# Fitting an antibody Fv to the helix and strands of archease

The binder covered a surface of *Pyrococcus furiosus* archease where a helix lies beside β-strands, mixing acidic side chains with exposed hydrophobic ones.

Target: MRQWEHYEHTADIGIRGYGDTLEEAFEAVALALFDVIVNVRKIEKKVEIDIEVEGEDLESLLYSFLEELLYLHDIEGLVFGDFKVKIEQKDGKYILRGKAYGEKFDPEKHEPKEEVKAITYHDMKIERLPDGRWMAQLVPDI

Starting Fv: VH: QVQLQESGPGLVKPSETLSLTCTVSGFSISTHFLHWVRQAPGKGLEWLGVIGIADPTYYNTPFTSRLTISVDTSKNQFSLKLSSVTAADTAVYYCARRKTPSLGHWGQGTLVTVSS VL: EIVLTQSPDFQSVTPKEKVTITCRASQSVRNYLHWYQQKPDQSPKLLIKHASTLASGIPSRFSGSGSGTDFTLTINSLEAEDAATYYCQQSYSQPRTFGQGTKLEIK

Predicted complex (target, then binder):
Amino acid sequence: MRQWEHYEHTADIGIRGYGDTLEEAFEAVALALFDVIVNVRKIEKKVEIDIEVEGEDLESLLYSFLEELLYLHDIEGLVFGDFKVKIEQKDGKYILRGKAYGEKFDPEKHEPKEEVKAITYHDMKIERLPDGRWMAQLVPDI
Amino acid sequence: QVQLQESGPGLVKPSETLSLTCTVSGFSISTHFLHWVRQAPGKGLEWLGVIGIADPTYYNTPFTSRLTISVDTSKNQFSLKLSSVTAADTAVYYCARRKTPSLGHWGQGTLVTVSS
Amino acid sequence: EIVLTQSPDFQSVTPKEKVTITCRASQSVRNYLHWYQQKPDQSPKLLIKHASTLASGIPSRFSGSGSGTDFTLTINSLEAEDAATYYCQQSYSQPRTFGQGTKLEIK
Repeated sequence: MRQWEHYEHTADIGIRGYGDTLEEAFEAVALALFDVIVNVRKIEKKVEIDIEVEGEDLESLLYSFLEELLYLHDIEGLVFGDFKVKIEQKDGKYILRGKAYGEKFDPEKHEPKEEVKAITYHDMKIERLPDGRWMAQLVPDI
Repeated sequence: QVQLQESGPGLVKPSETLSLTCTVSGFSISTHFLHWVRQAPGKGLEWLGVIGIADPTYYNTPFTSRLTISVDTSKNQFSLKLSSVTAADTAVYYCARRKTPSLGHWGQGTLVTVSS
Repeated sequence: EIVLTQSPDFQSVTPKEKVTITCRASQSVRNYLHWYQQKPDQSPKLLIKHASTLASGIPSRFSGSGSGTDFTLTINSLEAEDAATYYCQQSYSQPRTFGQGTKLEIK
């Protein structure tokens, strides 16, 4: 079950996701990212985009995943309201493949909130929690 | 296996419309970003535009009045039309697919000559 | 529009020497700067992505560095097969733009 939240870190806003799998935690953090930018509940799933990114470790993989989504928002004018991904190891690297679901950004529909300038490694953690869930978090640059 | 192949007439008369097709395989055109790039003989690479998912297309500024980029998802085809051509539009035309964050997959290119 | 200016336009080089090509952006592109190699009558081939990450299958004699506005492509020990034209390209802002190219020839 995917859950996500925003958290305070000093004067910044953090994003955090939980899931029964590592994939679900990554998907949940991506939902939290888009809820910083807009009201994620207002995003319809009219189009789907194939996503493929890689990283040397799980932290760089999460960075690459979120940076790709932010890039598509900034350059291609999209917002995403759902994700389905798989993470695998191949040749000493992690590869994330899957789909992002959303639509063209519409300020009158999606209720803009904050502009996210960049994904960062600030306060980034990827952990298995005592209750058995996965958790992933970071503080983006707003 | 990702493949892109450009096709179209090699010769176009001045003032007419240049029309090219990129046929793709190994991926769905509706879930990826596709670009056109051209290269005049002996010159550098010039980015023409990208077709956006969910309708918006972005054209490079000099071409906004003459260029149309479109997609036919049922044929897995990506097309370019450039109207009112002159000799300055003589170039090799490439289609390319984005592989994050760059243009990682390119067609072989097709030469179009604009001459009377 | 972001203009990319490469230097030099042309260089004749001796095998085994170190070659440096620069790309200057008119405003910051962060690390969204990529390098391509193009041999005669061929399509461009990706060499370096994100300023410094080697693309799959590219020899380790190639490297990239820089961020923001100033970027460098380096070939540490030039081989005859490296004779080609090299382009930088930014994907930070629309429209995407290429540098004018740097042609390398072997002496």

All structures and binding effects here were computed, so experiments might disagree. Binder residues carry H: (heavy) or L: (light) and are numbered sequentially along each chain; target residues have no prefix.

Initially, the first two heavy-chain loops lay along the strand from Val47 to Asp50. CDR-H3 and the light chain faced the helix from Glu67 to Glu76. Each candidate was compared with the parent sequence, meaning the best design up to that point.

## The helix face and the neighboring strand

The first candidate changed L:tyrosine 32 to threonine and L:arginine 96 to leucine, and was strongly disfavored by the calculation. L:Tyr32 had hydrogen-bonded to Glu67 and rested against Tyr71, while L:Arg96 had bonded to Tyr71 and paired with Glu76. The new complex could not be placed reliably, perhaps because the shorter side chains left the helix poorly supported.

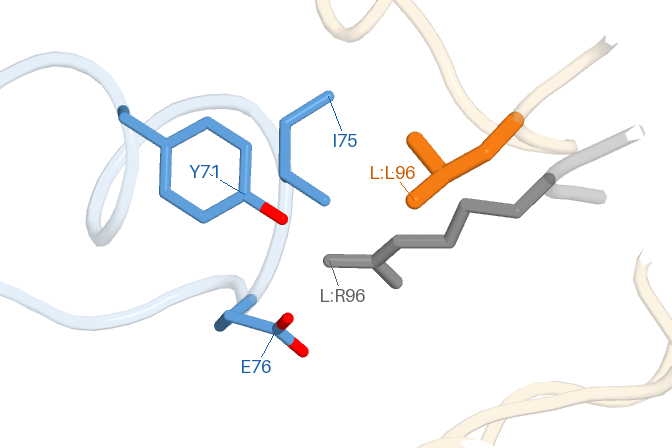
L:arginine 96 (gray) to leucine (orange), with target Tyr71, Ile75 and Glu76 in blue. Dashes in these pictures mark polar contacts in a single prediction; a bond that most other predictions lack is treated as absent in the text.

Changing L:arginine 30 to tyrosine and L:glutamine 94 to valine was predicted to impair binding severely. The original residues had supplied a salt bridge to Glu67 and packing against Ile75, respectively. Losing a positive charge beside an acidic helix may have mattered, but the resulting orientation was too uncertain to tell.

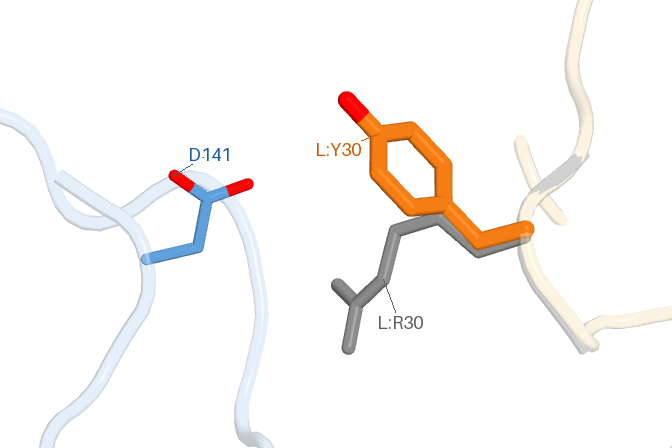
L:arginine 30 to tyrosine near target Asp141, with the old binder overlaid on the new pose.

With H:threonine 31 to asparagine and H:alanine 54 to tyrosine, predicted binding was essentially unchanged, and the parent sequence stayed. H:Asn31 kept the backbone hydrogen bond to Asp50 but traded the other bond there for one to the Glu48 backbone. H:Tyr54 also bonded to that backbone and covered Val47 and Ile49, which H:Ile53 released. Contacts seemed mostly to have changed hands.

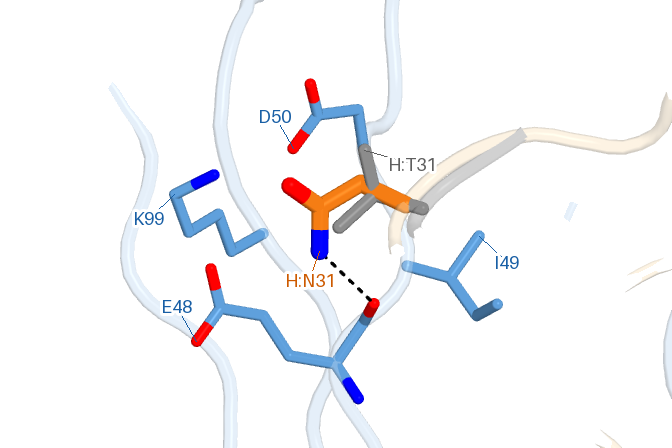
H:threonine 31 to asparagine, with target Glu48, Ile49 and Asp50.

The calculation heavily disfavored the pairing of H:histidine 32 to lysine with L:tyrosine 32 to arginine. The original rings had lain against Asp50 and against Glu67 and Tyr71, respectively, and no dependable arrangement emerged without them. Extra positive charge was apparently not enough, even on this acidic surface.

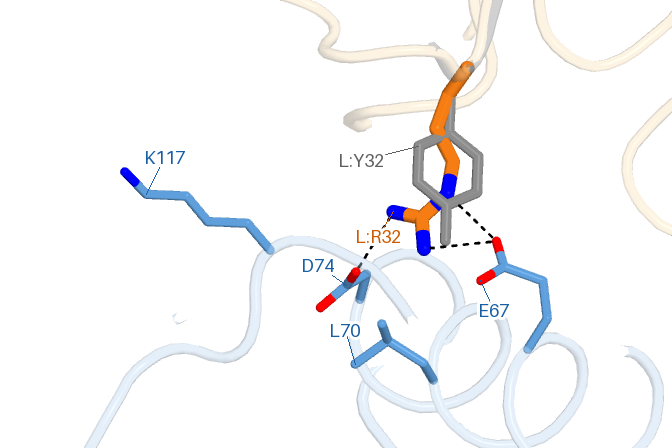
L:tyrosine 32 to arginine near target Glu67, Leu70 and Asp74, with the old binder overlaid on the new pose.

## The middle of the helix

Taking H:arginine 98 to leucine and L:glutamine 94 to histidine was predicted to impair binding greatly. H:Arg98 had paired with Glu68 and leaned on Tyr71, while L:Gln94 had touched Ile75. Leucine cannot form a salt bridge, a plausible cost, although the new geometry was too doubtful to interpret.

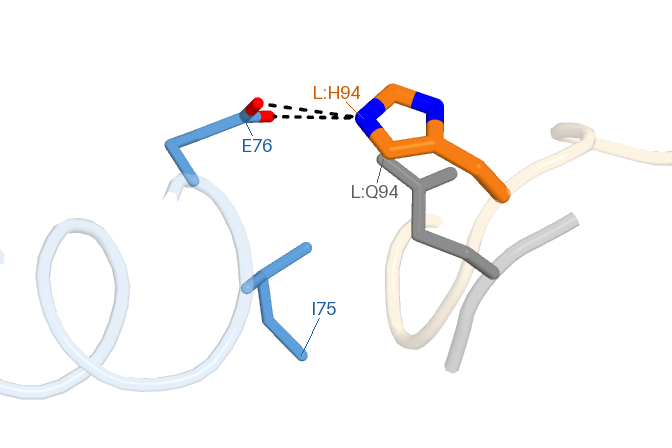
L:glutamine 94 to histidine beside target Ile75 and Glu76.

A candidate carrying H:alanine 54 to glutamate and H:threonine 100 to histidine was disfavored by the calculation. H:Glu54 kept Val47 but lost Lys104, and H:His100 hydrogen-bonded to Glu67 where threonine had bonded to Glu68. H:Arg98 switched from Glu68 to Glu76, and L:Arg30 lost Glu67. New bridges from H:Lys99 to Glu52 and Glu54 apparently did not compensate.

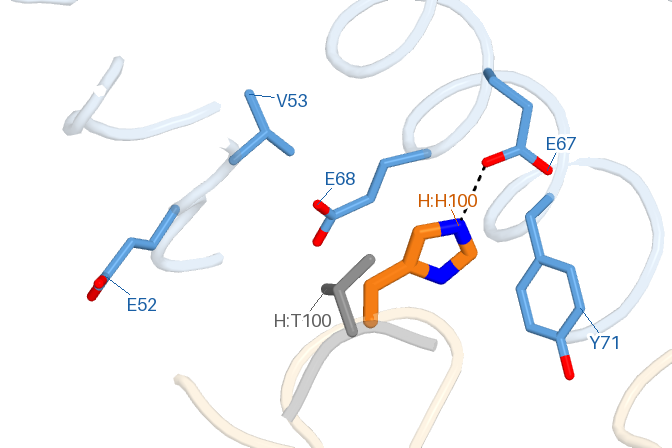
H:threonine 100 to histidine among target Glu67, Glu68 and Tyr71.

Together, H:phenylalanine 33 to arginine and L:arginine 96 to alanine were predicted to impair binding sharply. H:Phe33 had spanned strand and helix, touching Ile49, Leu72 and Glu76. No trustworthy placement remained. A charge in that largely oily site could have been costly, as could losing the L:Arg96 bonds.

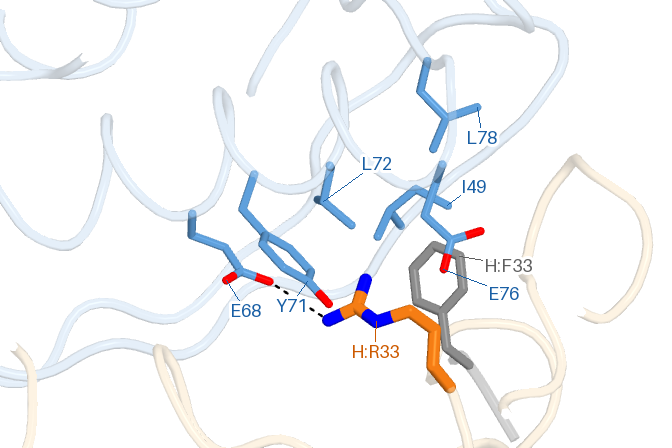
H:phenylalanine 33 to arginine, with target Ile49, Leu72, Glu76 and Leu78.

## The helix end and the adjoining strands

The combination of H:proline 56 to glutamine and L:serine 91 to isoleucine was strongly disfavored. H:Pro56 had only grazed Lys104, whereas the L:Ser91 backbone had hydrogen-bonded to Tyr71. A bulky, branched side chain might have disturbed that close approach, but the model gave no reliable complex to check.

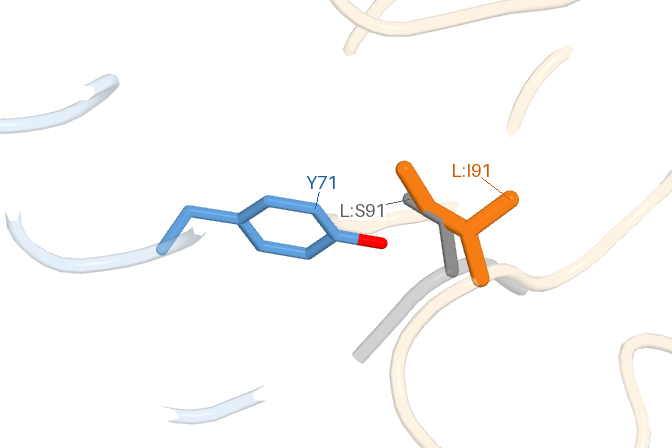
L:serine 91 to isoleucine next to target Tyr71.

Changing H:proline 56 to isoleucine and L:arginine 96 to phenylalanine was predicted to improve binding, and both entered the parent sequence. H:Ile56 settled against Leu78 and Lys104, and H:Ile53 also reached Leu78. L:Phe96 gave up the polar bonds to Tyr71 and Glu76 and covered Ile75. Burying more hydrophobic surface probably outweighed those losses, though neither change was tested alone.

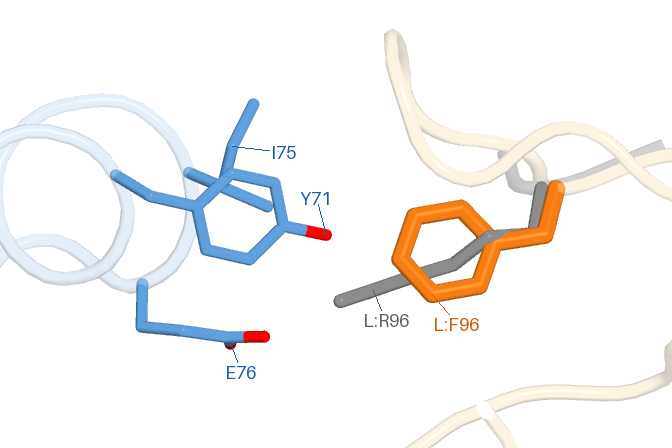
L:arginine 96 to phenylalanine, with target Tyr71, Ile75 and Glu76.

Next came L:tyrosine 32 to arginine with L:glutamine 94 to tryptophan, which the calculation disfavored. L:Arg32 bridged to Glu67 and Glu68 while retaining Tyr71, and L:Trp94 added a bond to the Ile75 backbone. Across the interface, however, H:Thr31 lost its hydrogen bonds to Asp50 and its contact with Glu48. Gains on the helix may have cost the hold on the strand.

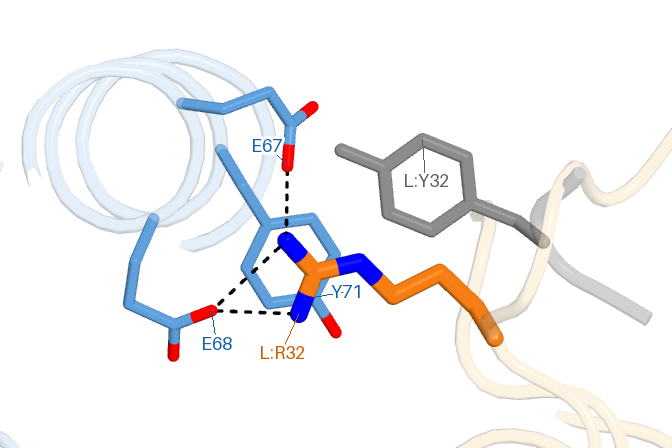
L:tyrosine 32 to arginine facing target Glu67, Glu68 and Tyr71.

Switching H:isoleucine 56 to lysine and H:lysine 99 to arginine was predicted to impair binding. H:Lys56 exchanged packing against Leu78 and Lys104 for contact with Glu76, including a bond to its backbone. H:Arg99 formed a salt bridge with Glu52, which lysine had only brushed, but H:Thr100 lost Glu68. The new polar contacts seemingly did not repay what was given up.

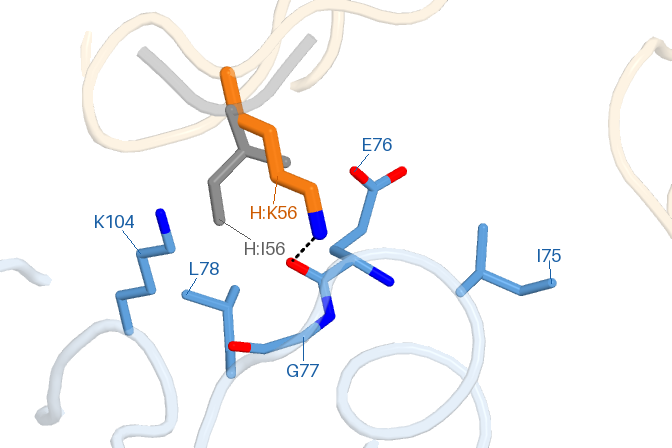
H:isoleucine 56 to lysine near target Glu76, Leu78 and Lys104.

For H:histidine 32 to arginine plus L:glutamine 94 to lysine, the calculation showed no real preference, and neither was kept. H:Arg32 added a salt bridge to Asp50, and L:Lys94 left Ile75 to pair with Glu76, while H:Ile56 lost Leu78. Exposed ion pairs often yield little because both partners must shed water, so lost packing could have cancelled the gain.

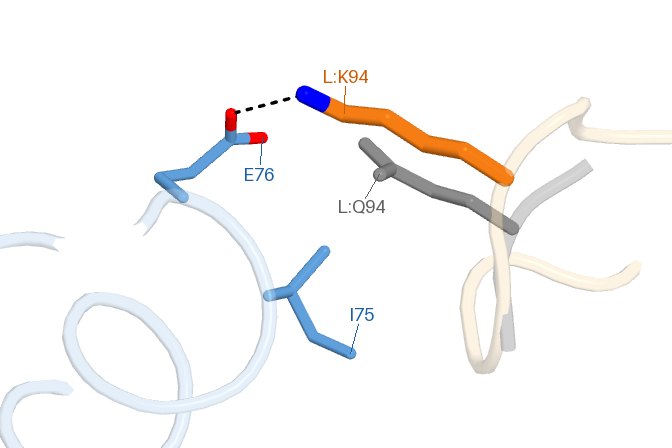
L:glutamine 94 to lysine beside target Ile75 and Glu76.

The candidate with H:phenylalanine 33 to histidine and L:phenylalanine 96 to tryptophan was disfavored by a wide margin. The phenylalanines had covered hydrophobic surface at Ile49, Leu72 and Ile75, and their replacements could not be positioned with confidence. Aromatic character alone seemed insufficient: histidine may have been too polar, or tryptophan too large.

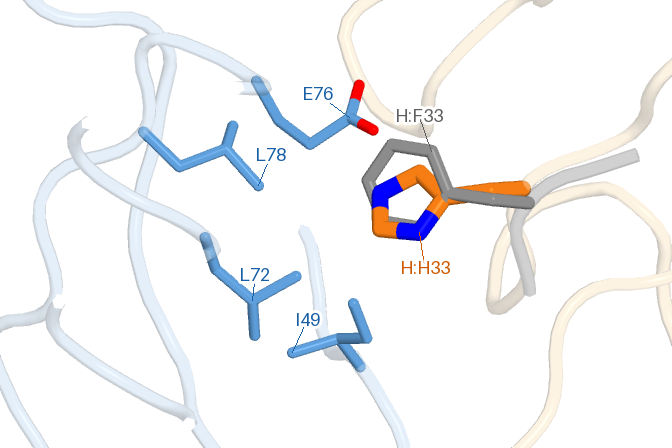
H:phenylalanine 33 to histidine among target Ile49, Leu72, Glu76 and Leu78.

Changing H:proline 101 to alanine and L:glutamine 94 to tyrosine was predicted to improve binding greatly, and this became the parent sequence. H:Ala101 touched Tyr71, whereas proline had made no lasting contact. L:Tyr94 kept Ile75 and both packed against and hydrogen-bonded to Glu76, as suits a ring tipped with a hydroxyl. H:Arg98 also moved from Glu68 to Glu76, so the benefit may have involved a wider rearrangement.

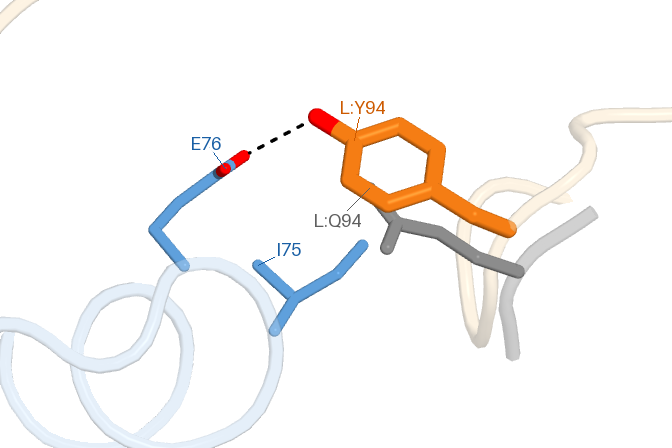
L:glutamine 94 to tyrosine, with target Ile75 and Glu76.

## The heavy-chain loops between strand and helix

Pairing H:serine 30 to asparagine with H:arginine 98 to glutamine was strongly disfavored by the calculation. H:Asn30, like serine, only skimmed Glu48. H:Gln98 reduced the Glu76 salt bridge to a neutral hydrogen bond, and H:Thr100 lost its bond to the Glu52 backbone. Alongside the earlier leucine result, this suggested that the charge of H:Arg98 mattered.

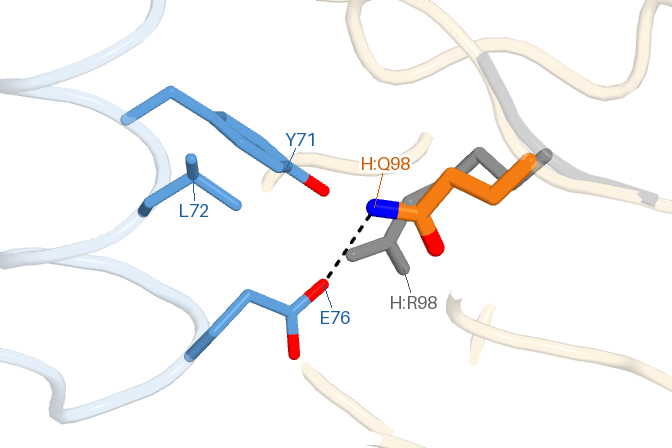
H:arginine 98 to glutamine near target Tyr71, Leu72 and Glu76.

Changing H:phenylalanine 33 to leucine and H:alanine 101 to proline left predicted binding about level, so the parent sequence stood. H:Leu33 kept Glu76 but lost Ile49, and H:Pro101 let go of Tyr71, while H:Arg98 regained Glu68 and Tyr71. This hinted that H:Ala101 was dispensable with L:Tyr94 present, though the accompanying leucine prevented a clean comparison.

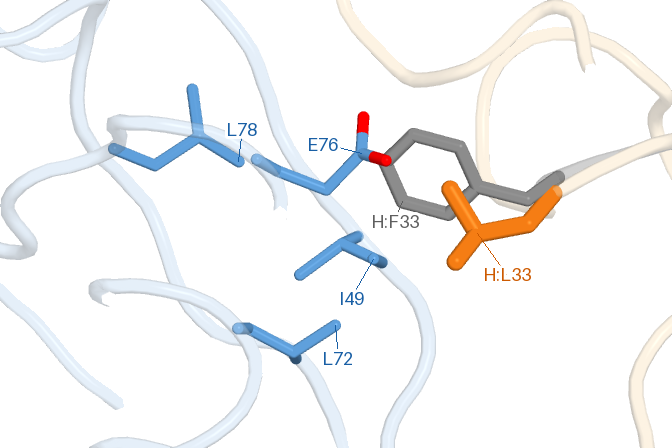
H:phenylalanine 33 to leucine, with target Ile49, Leu72, Glu76 and Leu78.

A candidate combining H:isoleucine 53 to glycine and H:tyrosine 58 to arginine was slightly favored, and both changes were carried forward. Glycine surrendered most of the packing against Val47 and Ile49. H:Arg58 hydrogen-bonded to the Ile75 backbone, where tyrosine had made no consistent contact, and H:Phe33 regained Leu72. That trade could explain the small margin.

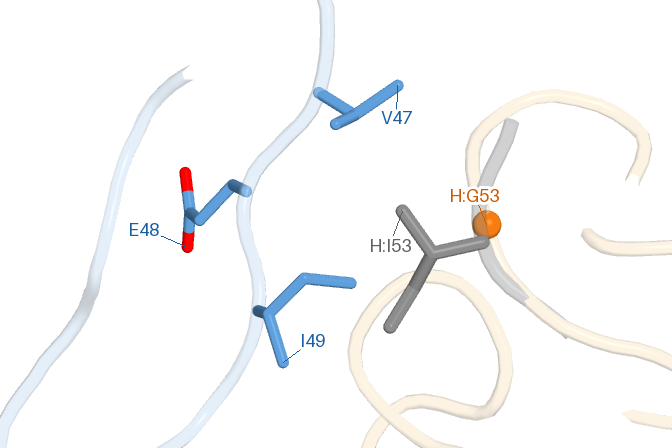
H:isoleucine 53 to glycine beside target Val47, Glu48 and Ile49.

With H:lysine 99 to serine and L:tyrosine 92 to asparagine, predicted binding hardly moved, and neither change was adopted. H:Ser99 lost the Glu52 salt bridge, while L:Asn92 stayed as marginal to Ile75 as tyrosine had been. H:Thr100 traded its Glu52 backbone bond for contact with Val53, and L:Arg30 shifted from Glu67 to Asp74, suggesting an adaptable rim.

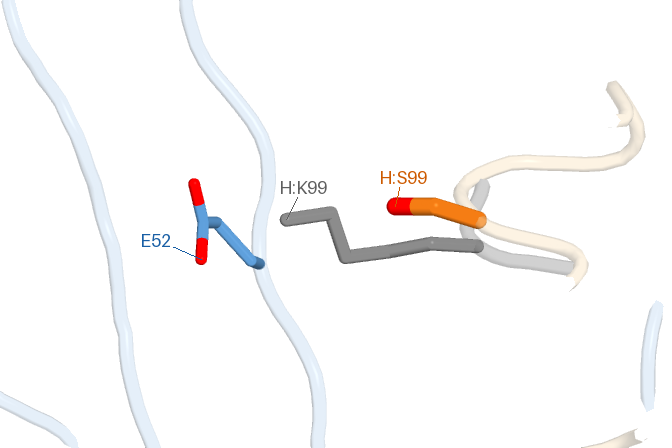
H:lysine 99 to serine next to target Glu52.

## The whole interface

The best design combined H:Gly53, H:Ile56, H:Arg58, H:Ala101, L:Tyr94 and L:Phe96. The calculation favored it greatly over the start and modelled its interface with confidence.

Best Fv: VH: QVQLQESGPGLVKPSETLSLTCTVSGFSISTHFLHWVRQAPGKGLEWLGVIGGADITRYNTPFTSRLTISVDTSKNQFSLKLSSVTAADTAVYYCARRKTASLGHWGQGTLVTVSS VL: EIVLTQSPDFQSVTPKEKVTITCRASQSVRNYLHWYQQKPDQSPKLLIKHASTLASGIPSRFSGSGSGTDFTLTINSLEAEDAATYYCQQSYSYPFTFGQGTKLEIK

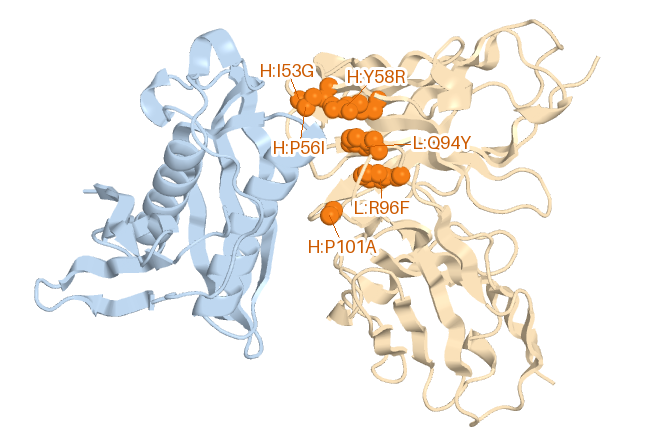
The final complex, with the target pale blue, the binder pale orange and side chains differing from the start as orange spheres.

The predictions favored hydrophobic cover around the end of the helix: L:Phe96 on Ile75, H:Ile56 on Leu78 and Lys104, and L:Tyr94 offering both a ring and a hydrogen bond to Glu76. They also favored a nonpolar residue between strand and helix, with H:Phe33 retained and leucine tolerated. Because changes came in pairs, these individual preferences remained inferences.

Among polar contacts, the favored designs kept H:Arg98 near a helix glutamate, H:Thr31 bonded to Asp50, L:Tyr32 against Glu67 and Tyr71, and the small L:Ser91 with its backbone bonded to Tyr71. The H:Lys99 bridge looked optional. The predictions argued against neutralizing H:Arg98, replacing H:Phe33 or H:Ile56 with polar residues, and adding salt bridges at the expense of packing or the hydrogen bonds to the strand.